# Designing a minibinder against a histidine phosphatase family protein

The target is a histidine phosphatase family protein from Bacillales.

Target sequence: MKNIYLIRHCKAEGQEPEASLTCEGEHQAKELAKLLSSYSISLVITSPYKRAVDTIRSYCDLSHIPCITDARLQERVLSSVPMTDWMDKLRETYLDLDLAYEGGESSNEAMRRGMQVIEELQHRPECNAALITHGALMSLILKAYDPAFGFEEWLNLSNPDVYQIAIEEHKTTVSRIIAHKKNQLGQGES

Starting binder sequence: GRISEDAYIDFEPLSPEIVRVVYTKNGRVLYDMSIPAQYLPGLEQLAEQKDVAGVEEALRIIEQFQ

Folding the sequences together gives this model.
């Protein structure tokens, strides 16, 4: 039996690879470390982006478990160029999973690279692993297990967010462990 | 600037690539974040149109990327 804890990084100052966690994000990372201590995690694999590494740094320091980076856990790239209609284009990628914009990834391409990390874990001895990633990639990994997981579900992910993927020989169970509410104006509204 | 009786959005360029956006509603700061400059023209257009709901939706989605 494998338990994979899929984790979206804590609140960050920005979107660039070197963006730091906010002060709130640093507090969230310490609370996350307390939560994760209850799950007997023996391996951490994280996106190399600063906000993802910093999300798990307190836990890795506290627990002394192996903590490695993997570029396949980086955020989904929508496009390499600015797009004025990016909100509509983003929504379309959850409907047409092969749709890719210039310099970007389709949802299927991003999903595939995220799923490769999970597939490789099946051949490792660790029973409990944490994967630290980003909102869009998290949603696409979850969509691989539940096709109904789409744009609205992505929009409702929190910082941090934690899902457990429990994999047995003939059964996979996906459960949400943590959801933190966003500010009052942005929560539950569309 | 002001987009309704009770809502304000302000932009502060921090670099050619990064803009600070501050959105206030009912005297409370609801968003204060650094965002990629590529989002600025779309946010300015919504603000010029006084489209409070559009501004809030865009900011929620932008924050969700971070």
């Amino acid at each position: 039996m494998k338990n994979i804890y899929l984790i979206r990084h804590c609140k960050a100052e920005g979107q660039e690879p070197e963006a730091s966690l906010t002060c709130e994000g640093e507090h969230q990372a310490k609370e996350l470390a307390k939560l994760l201590s209850s799950y007997s995690i023996s391996l951490v694999i994280t996106s190399p982006y600063k906000r993802a590494v910093d999300t798990i740094r307190s836990y890795c320091d506290l627990s002394h478990i192996p903590c490695i980076t993997d570029a396949r856990l980086q955020e989904r790239v929508l496009s390499s160029v600015p797009m004025t209609d990016w909100m509509d284009k983003l929504r379309e990628t959850y409907l047409d999973l092969d749709l890719a914009y210039e310099g970007g990834e389709s949802s299927n391409e991003a999903m595939r690279r995220g799923m490769q990390v999970i597939e490789e874990l099946q051949h490792r001895p660790e029973c409990n692993a944490a994967l630290i990633t980003h909102g869009a990639l998290m949603s696409l990994i979850l969509k691989a297990y539940d096709p109904a997981f789409g744009f609205e579900e992505w929009l409702n992910l929190s910082n941090p967010d934690v899902y457990q993927i429990a994999i047995e020989e003939h059964k996979t169970t996906v459960s949400r462990i943590i959801a933190h509410k966003k500010n009052q104006l942005g929560q539950g509204e569309s | 600037g002001r987009i309704s009786e009770d809502a304000y959005i302000d932009f502060e360029p921090l670099s050619p690539e990064i803009v600070r956006v501050v959105y206030t509603k009912n005297g409370r700061v609801l968003y204060d974040m650094s965002i990629p400059a590529q989002y600025l023209p779309g946010l300015e257009q919504l603000a010029e149109q006084k489209d409070v709901a559009g501004v809030e939706e865009a900011l929620r989605i932008i924050e969700q990327f971070q």

All structures and binding effects described here are computed predictions rather than experimental measurements.

## 1. What do Y31->R and R60->E do together?

Predicted binding is about the same, and the starting design remains the baseline. Binder position 31, on strand 4, has no lasting contact with the target as either residue. On binder helix 2, R60 rests against target L155 and hydrogen-bonds to N156, whereas glutamate keeps only the L155 contact. Neither that bond nor the positive charge appears essential.

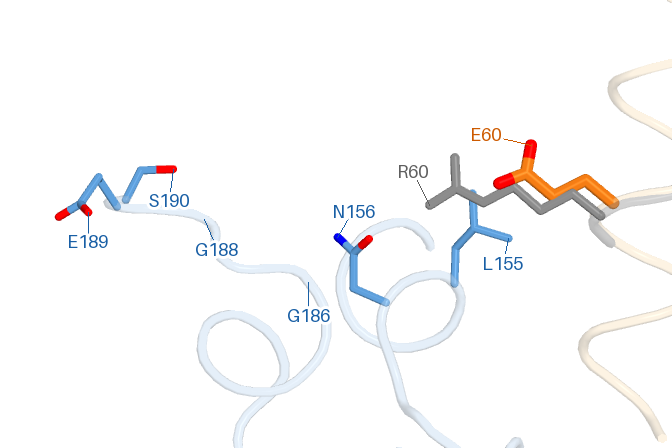
R60->E is shown near target L155 and N156, with the old side chain gray, the new one orange and target residues blue. In every panel, a dashed line is a polar contact in that particular model; the text counts only contacts that most of the models share.

## 2. How does the binder fare with R60->W and Q66->Y?

The modelled interface deteriorates, so both mutations are dropped. In the baseline, binder R60 meets target L155 and N156, while the terminal Q66 lies against target G14 and Q15 and hydrogen-bonds to Q15. The mutant cannot be placed reliably on the target, leaving no new contacts to interpret. The large rings may be hard to accommodate, but neither can be blamed individually.

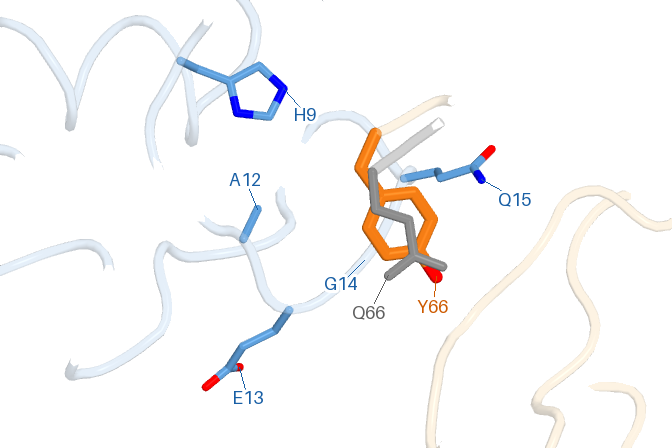
Q66->Y is shown with target H9, A12, E13, G14 and Q15.

## 3. Does I18->L change predicted binding?

It makes no appreciable difference, and the baseline stands. On binder strand 3, I18 only grazes target E16, and leucine makes no persistent contact. The hydrogen bond from binder Q66 to target Q15 also disappears without evident cost. Moving a side-chain branch probably matters little at this edge of the interface.

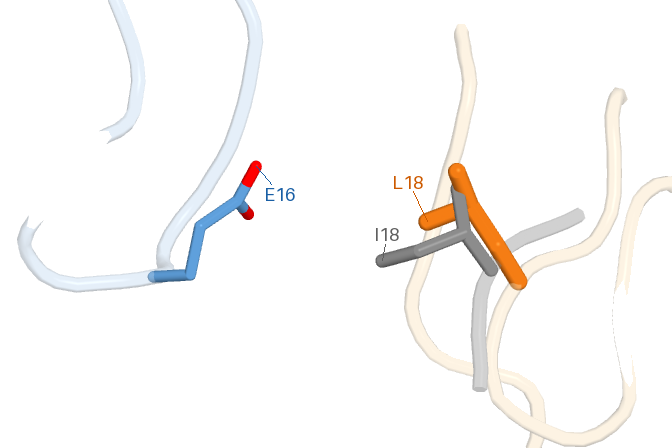
I18->L is shown beside target E16.

## 4. What follows from P36->Y?

Predicted binding is much stronger, and this mutant becomes the baseline. On binder strand 4, P36 simply rests against Q15 in a target loop. Tyrosine contacts both Q15 and E16, its backbone hydrogen-bonds to Q15, and its side chain bonds to the Q15 backbone.

Nearby, binder S34 gains backbone-to-backbone hydrogen bonds with target E13 and Q15, plus a bond to E16. Target Q15 meanwhile loses its bonds to binder Y39 and Q66 and its packing with F65. Proline has no backbone NH and restricts the chain's shape, so its removal plausibly lets the strand pair with the target loop.

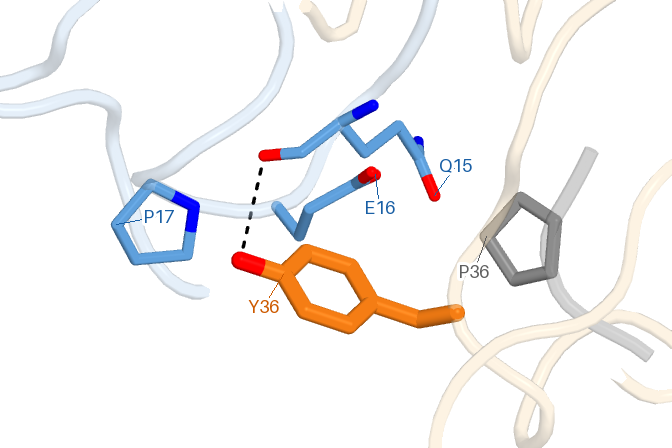
P36->Y is shown with target Q15, E16 and P17.

## 5. What is the effect of L46->V with Q66->L?

The modelled interface is comparable to the baseline, and neither mutation is kept. On binder helix 1, L46 brushes target M87, a marginal contact that the shorter valine lacks. At the binder's terminus, Q66 touches target G14 and uses its backbone to bond to H9, R51 and H134. Leucine retains the H9 bond and lies against both G14 and Q15. This packing, with new backbone bonds from binder Q38 and Y39 to target M83 and W86, may offset the losses.

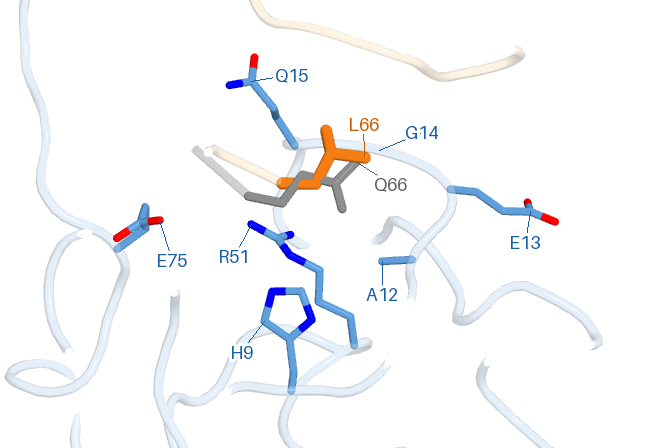
Q66->L is shown among target H9, G14, Q15 and R51.

## 6. How do Y36->F and F65->M compare with the baseline?

Predicted binding holds level, so the baseline is unchanged. Binder F36 lacks the hydroxyl that bonds to the target Q15 backbone, but preserves the other contacts with Q15 and E16. On binder helix 2, F65 contacts target E75, R76, L78, A136 and W154, with a backbone bond to Q15. The flexible methionine instead settles against target W86 and W154. Both the hydroxyl at 36 and the ring at 65 seem dispensable.

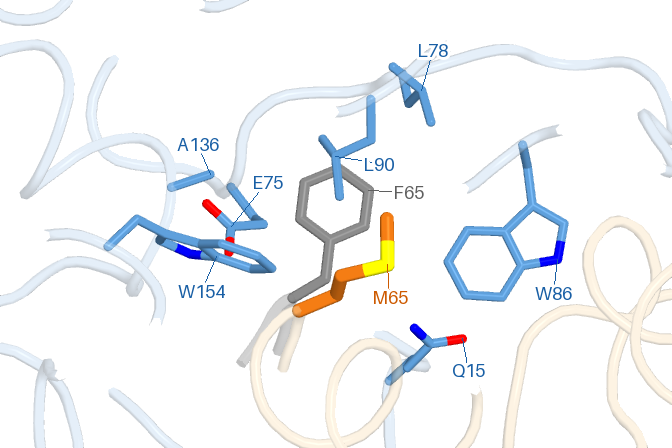
F65->M is shown with target E75, L78, W86, A136 and W154.

## 7. What happens with I35->N and Q66->S?

There is little change in predicted binding, and the pair is set aside. On binder strand 4, N35 sits against target Q15, which isoleucine only skims. Binder S66 gives up glutamine's contacts for backbone bonds to target R8 and G135. Elsewhere, binder M33 gains packing with target E13 and G14, while binder A58 loses it with W86. The gains and losses across the interface appear to balance.

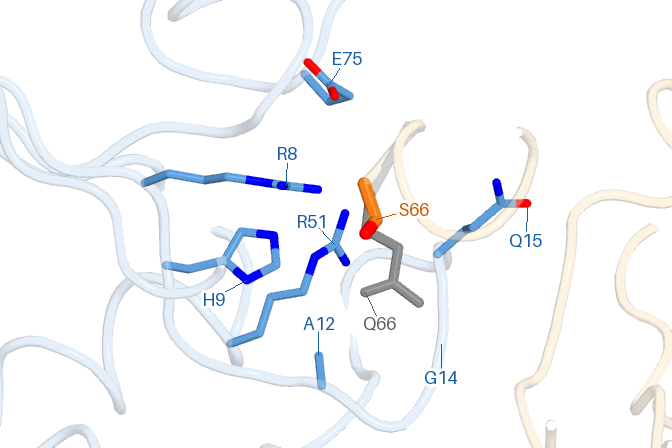
Q66->S is shown near target R8, H9, G14 and R51.

## 8. What does Y36->L do on its own?

The modelled interface is about as good as before, and Y36 stays. Leucine preserves the binder's backbone bond to target Q15 and still packs there, but loses the E16 contact and tyrosine's side-chain bond. Binder I62 also comes into contact with Q15. Since a non-aromatic residue serves here, the large gain in mutant 4 probably owes more to removing proline than to adding a ring.

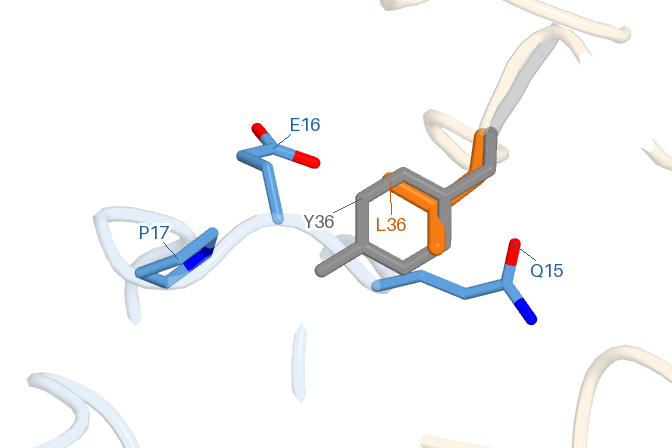
Y36->L is shown alongside target Q15, E16 and P17.

## 9. How does the interface respond to M33->F?

Predicted binding is essentially unchanged, so the baseline keeps methionine. On binder strand 4, M33 only just reaches target E13, while phenylalanine lies more fully against it. A nonpolar ring probably has little to gain beside a charged loop residue.

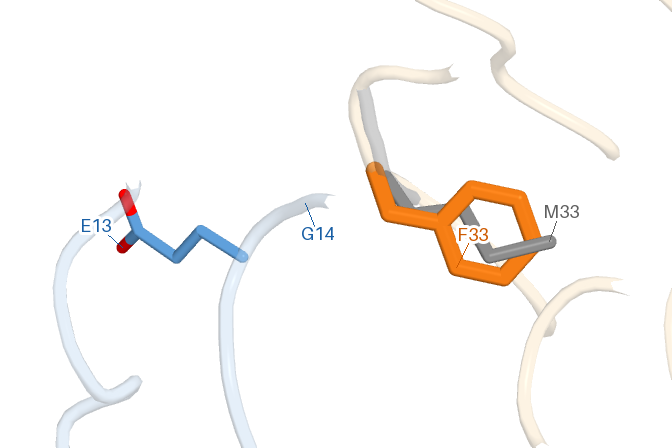
M33->F is shown next to target E13 and G14.

## 10. What comes of combining G42->M and F65->V?

The mutant matches the baseline in predicted binding and is not carried forward. On binder helix 1, G42 has only glancing contact with target T84 and W86, whereas methionine extends across T84, D85, W86 and M87. Binder V65 keeps the backbone bond to target Q15 and the W154 contact, but loses phenylalanine's reach to E75, R76, L78 and A136. Added packing at one site may compensate for its loss at the other, though neither mutation is tested alone.

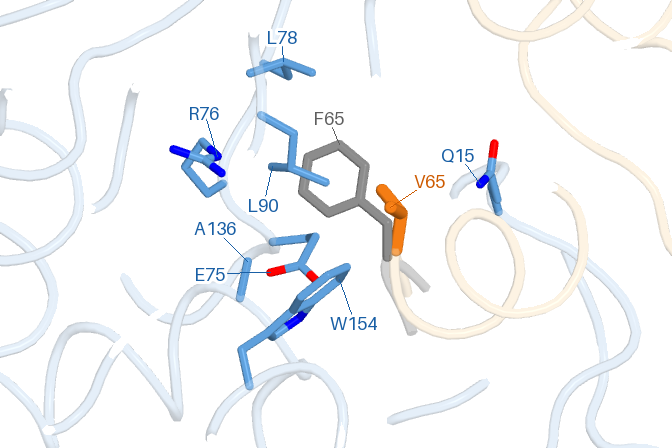
F65->V is shown with target Q15, E75, R76, L78 and W154.

## 11. Where does Q64->P leave the design?

Predicted binding is weaker, and Q64 is retained. Near the end of binder helix 2, this glutamine hydrogen-bonds to target R8 and to the backbone of W154, L155 and L157, while lying against W154 and L155. Proline preserves only a backbone bond to R8 and contact with W154. Its side chain cannot form hydrogen bonds and it tends to distort helices, either of which could explain the decline.

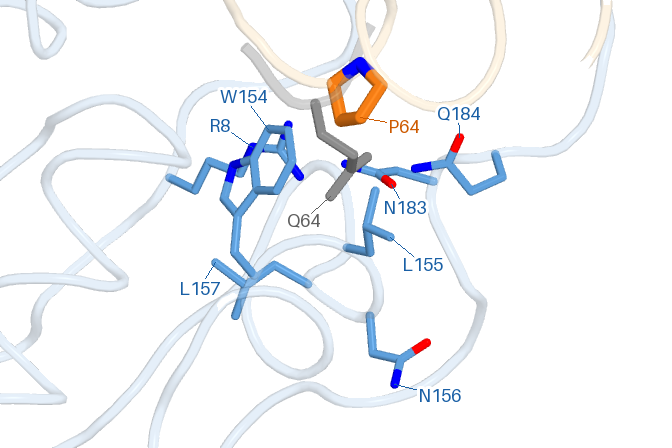
Q64->P is shown with target R8, W154, L155 and L157.

## 12. Do I18->N and I61->L alter the modelled interface?

Its quality stays much the same, and the baseline stands. Binder I18 now rests against target E16, a contact that becomes marginal with asparagine. On binder helix 2, I61 sits in a hydrophobic patch formed by target W86, M87, F151 and W154. Leucine keeps these partners and adds L155, although binder A58 loses contact with W86. The patch seems to accept either branched nonpolar side chain.

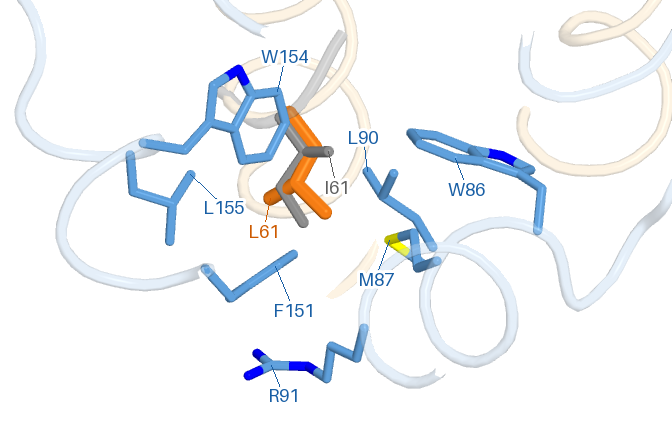
I61->L is shown among target W86, M87, F151, W154 and L155.

## 13. What results from F65->M with Q66->I?

The modelled interface improves, and both mutations enter the baseline. Binder M65 keeps target W154 and exchanges phenylalanine's other partners, including the charged E75 and R76, for the hydrophobic W86 and L90. Binder I66 keeps the backbone bond to target H9, loses those to R51 and H134, and extends its packing from G14 to A12 and Q15. Binder Q38 also gains a backbone bond with target M83, while the Q64 side chain loses its bond to R8.

Better-matched nonpolar packing is a plausible cause. However, F65->M brings no gain in mutant 6, and Q66->I is never tested alone, so the credit belongs to the pair.

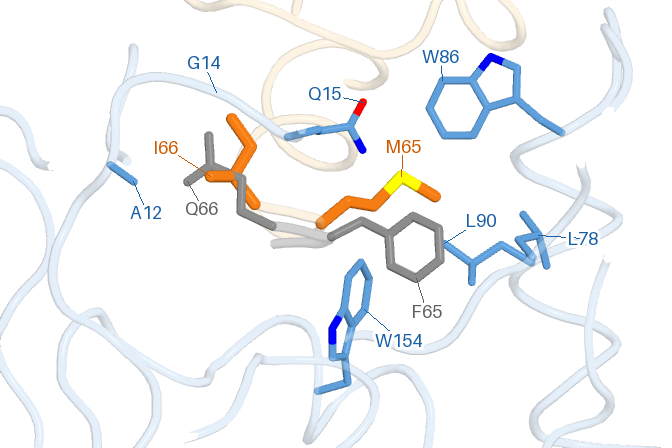
Q66->I and F65->M are shown with target A12, G14, Q15, W86, L90 and W154.

## 14. How does I66->Y affect the design?

The mutation makes predicted binding weaker, so I66 stays. Tyrosine at the binder's terminus keeps isoleucine's contacts with target H9, A12, G14 and Q15, and adds E13 and a backbone bond to R8. These contacts do not explain the decline. Tyrosine also appears here in mutant 2, which suggests that its large, rigid ring suits this loop poorly.

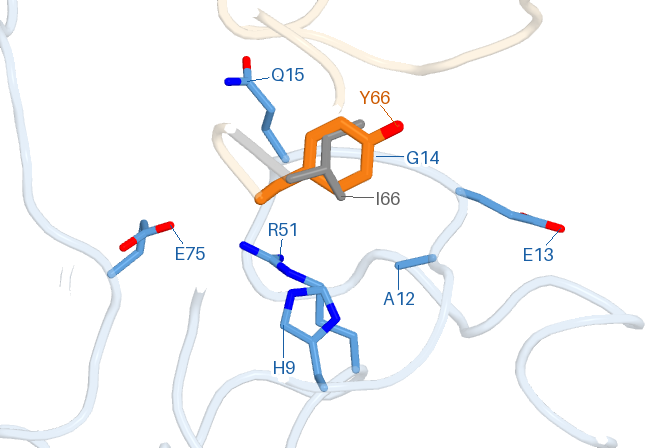
I66->Y is shown beside target H9, A12, E13, G14 and Q15.

## 15. What do Y36->F and Q64->N do together?

Predicted binding scarcely moves, and neither mutation is adopted. Binder F36 again loses only the hydroxyl's bond to target Q15. Binder N64, shorter than glutamine, no longer reaches target L155 or L157, but still bonds to the W154 backbone and adds a side-chain bond to R8. Compared with the proline result, this suggests that either amide can anchor the helix end.

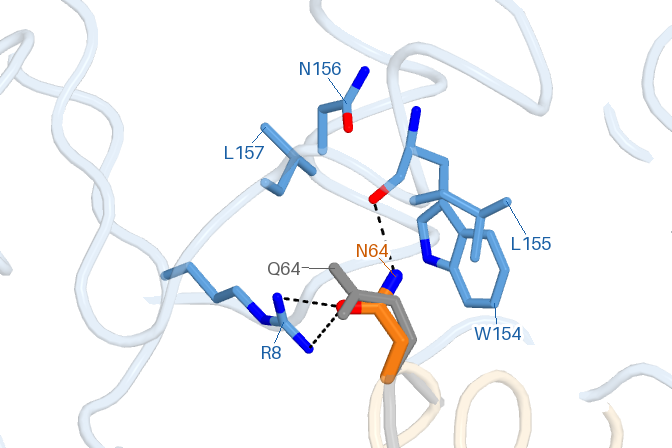
Q64->N is shown near target R8, W154, L155 and L157.

## 16. How does the binder fare with Y39->Q and I62->M?

The modelled interface is on a par with the baseline, which stays in place. On binder helix 1, Y39 lies against target Q15 and W86, while glutamine keeps W86 and hydrogen-bonds to Q15. On binder helix 2, M62 preserves isoleucine's W86 contact and adds a backbone bond to Q15. Losses elsewhere, including the bond between binder Q38 and target M83, may cancel any benefit.

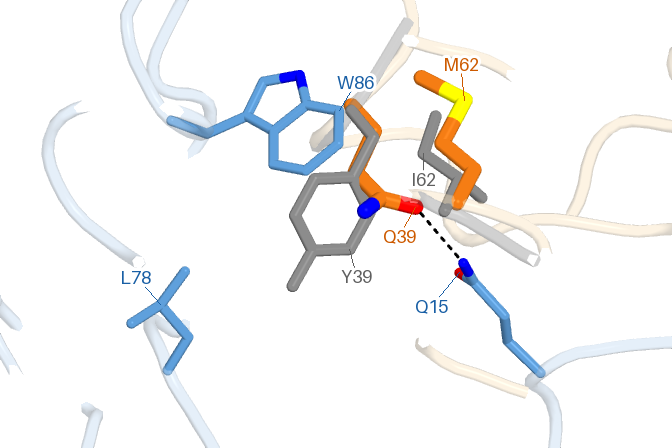
Y39->Q and I62->M are shown with target Q15, L78 and W86.

## 17. What is the effect of I62->L?

Predicted binding is stronger, and L62 joins the baseline. Like isoleucine, it rests against target W86, but its backbone also bonds to Q15. Binder I35 gains contact with Q15, while binder M65 loses target L90. Leucine generally suits helices better than isoleucine and may seat this one more favorably. The new bond is an incomplete explanation, since M62 makes it in mutant 16 with no overall gain.

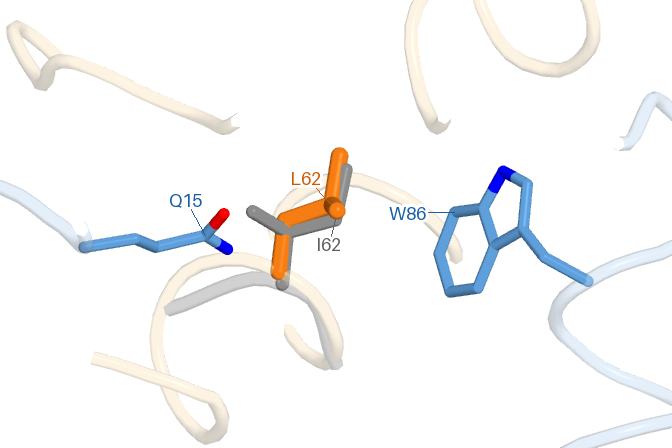
I62->L is shown with target Q15 and W86.

## 18. What happens with Y39->F and L62->A?

Predicted binding remains similar, so the baseline keeps Y39 and L62. Binder F39 reproduces tyrosine's contacts with target Q15, L78 and W86, suggesting that the hydroxyl adds little. Binder A62 loses W86 but retains the backbone bond to Q15, and M65 regains target L90. Alanine also favors helices, so backbone placement may matter more than bulk at position 62.

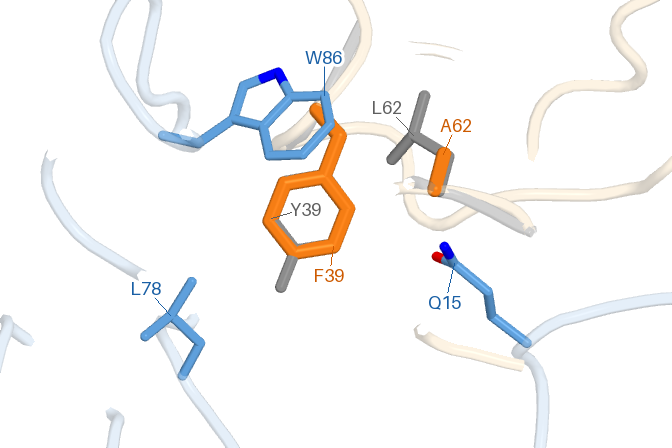
Y39->F and L62->A are shown near target Q15, L78 and W86.

## What does this target want from a binder?

The best design overall is mutant 17, which carries P36->Y, I62->L, F65->M and Q66->I. Its predicted binding is much stronger than that of the starting design.

Final binder sequence: GRISEDAYIDFEPLSPEIVRVVYTKNGRVLYDMSIYAQYLPGLEQLAEQKDVAGVEEALRILEQMI

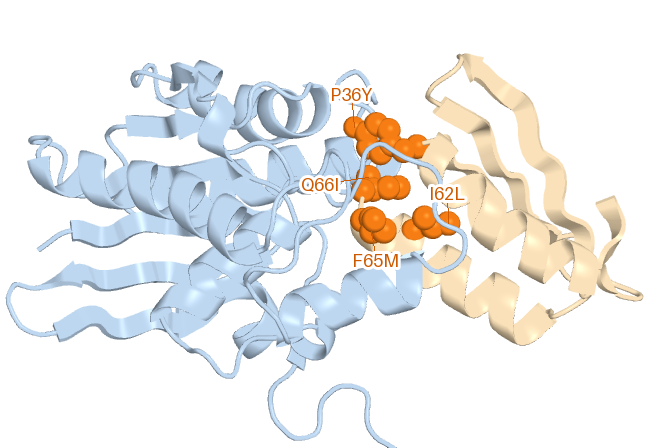
The whole final complex is shown with the target pale blue, the binder pale orange and the side chains that differ from the start as orange spheres.

The predictions favor a binder strand that pairs with the target's E13 to E16 loop through the backbone of positions 34 and 36. Tyrosine, phenylalanine and leucine all serve at 36.

They also favor nonpolar side chains against target W86, M87 and W154, with isoleucine or leucine at binder position 61 and support from A58 and Y39. Beside this patch, binder E57 forms a salt bridge with target R91, though no mutant tests its importance. Leucine is preferred to isoleucine at 62, where alanine is also tolerated alongside F39. At the binder's end, the preference is for an amide at 64 that bonds to the target backbone, followed by M65 and I66 together.

The predictions argue against proline at 36 or 64 and tyrosine at 66, and give no reason to add bulk at 33, 42 or 60.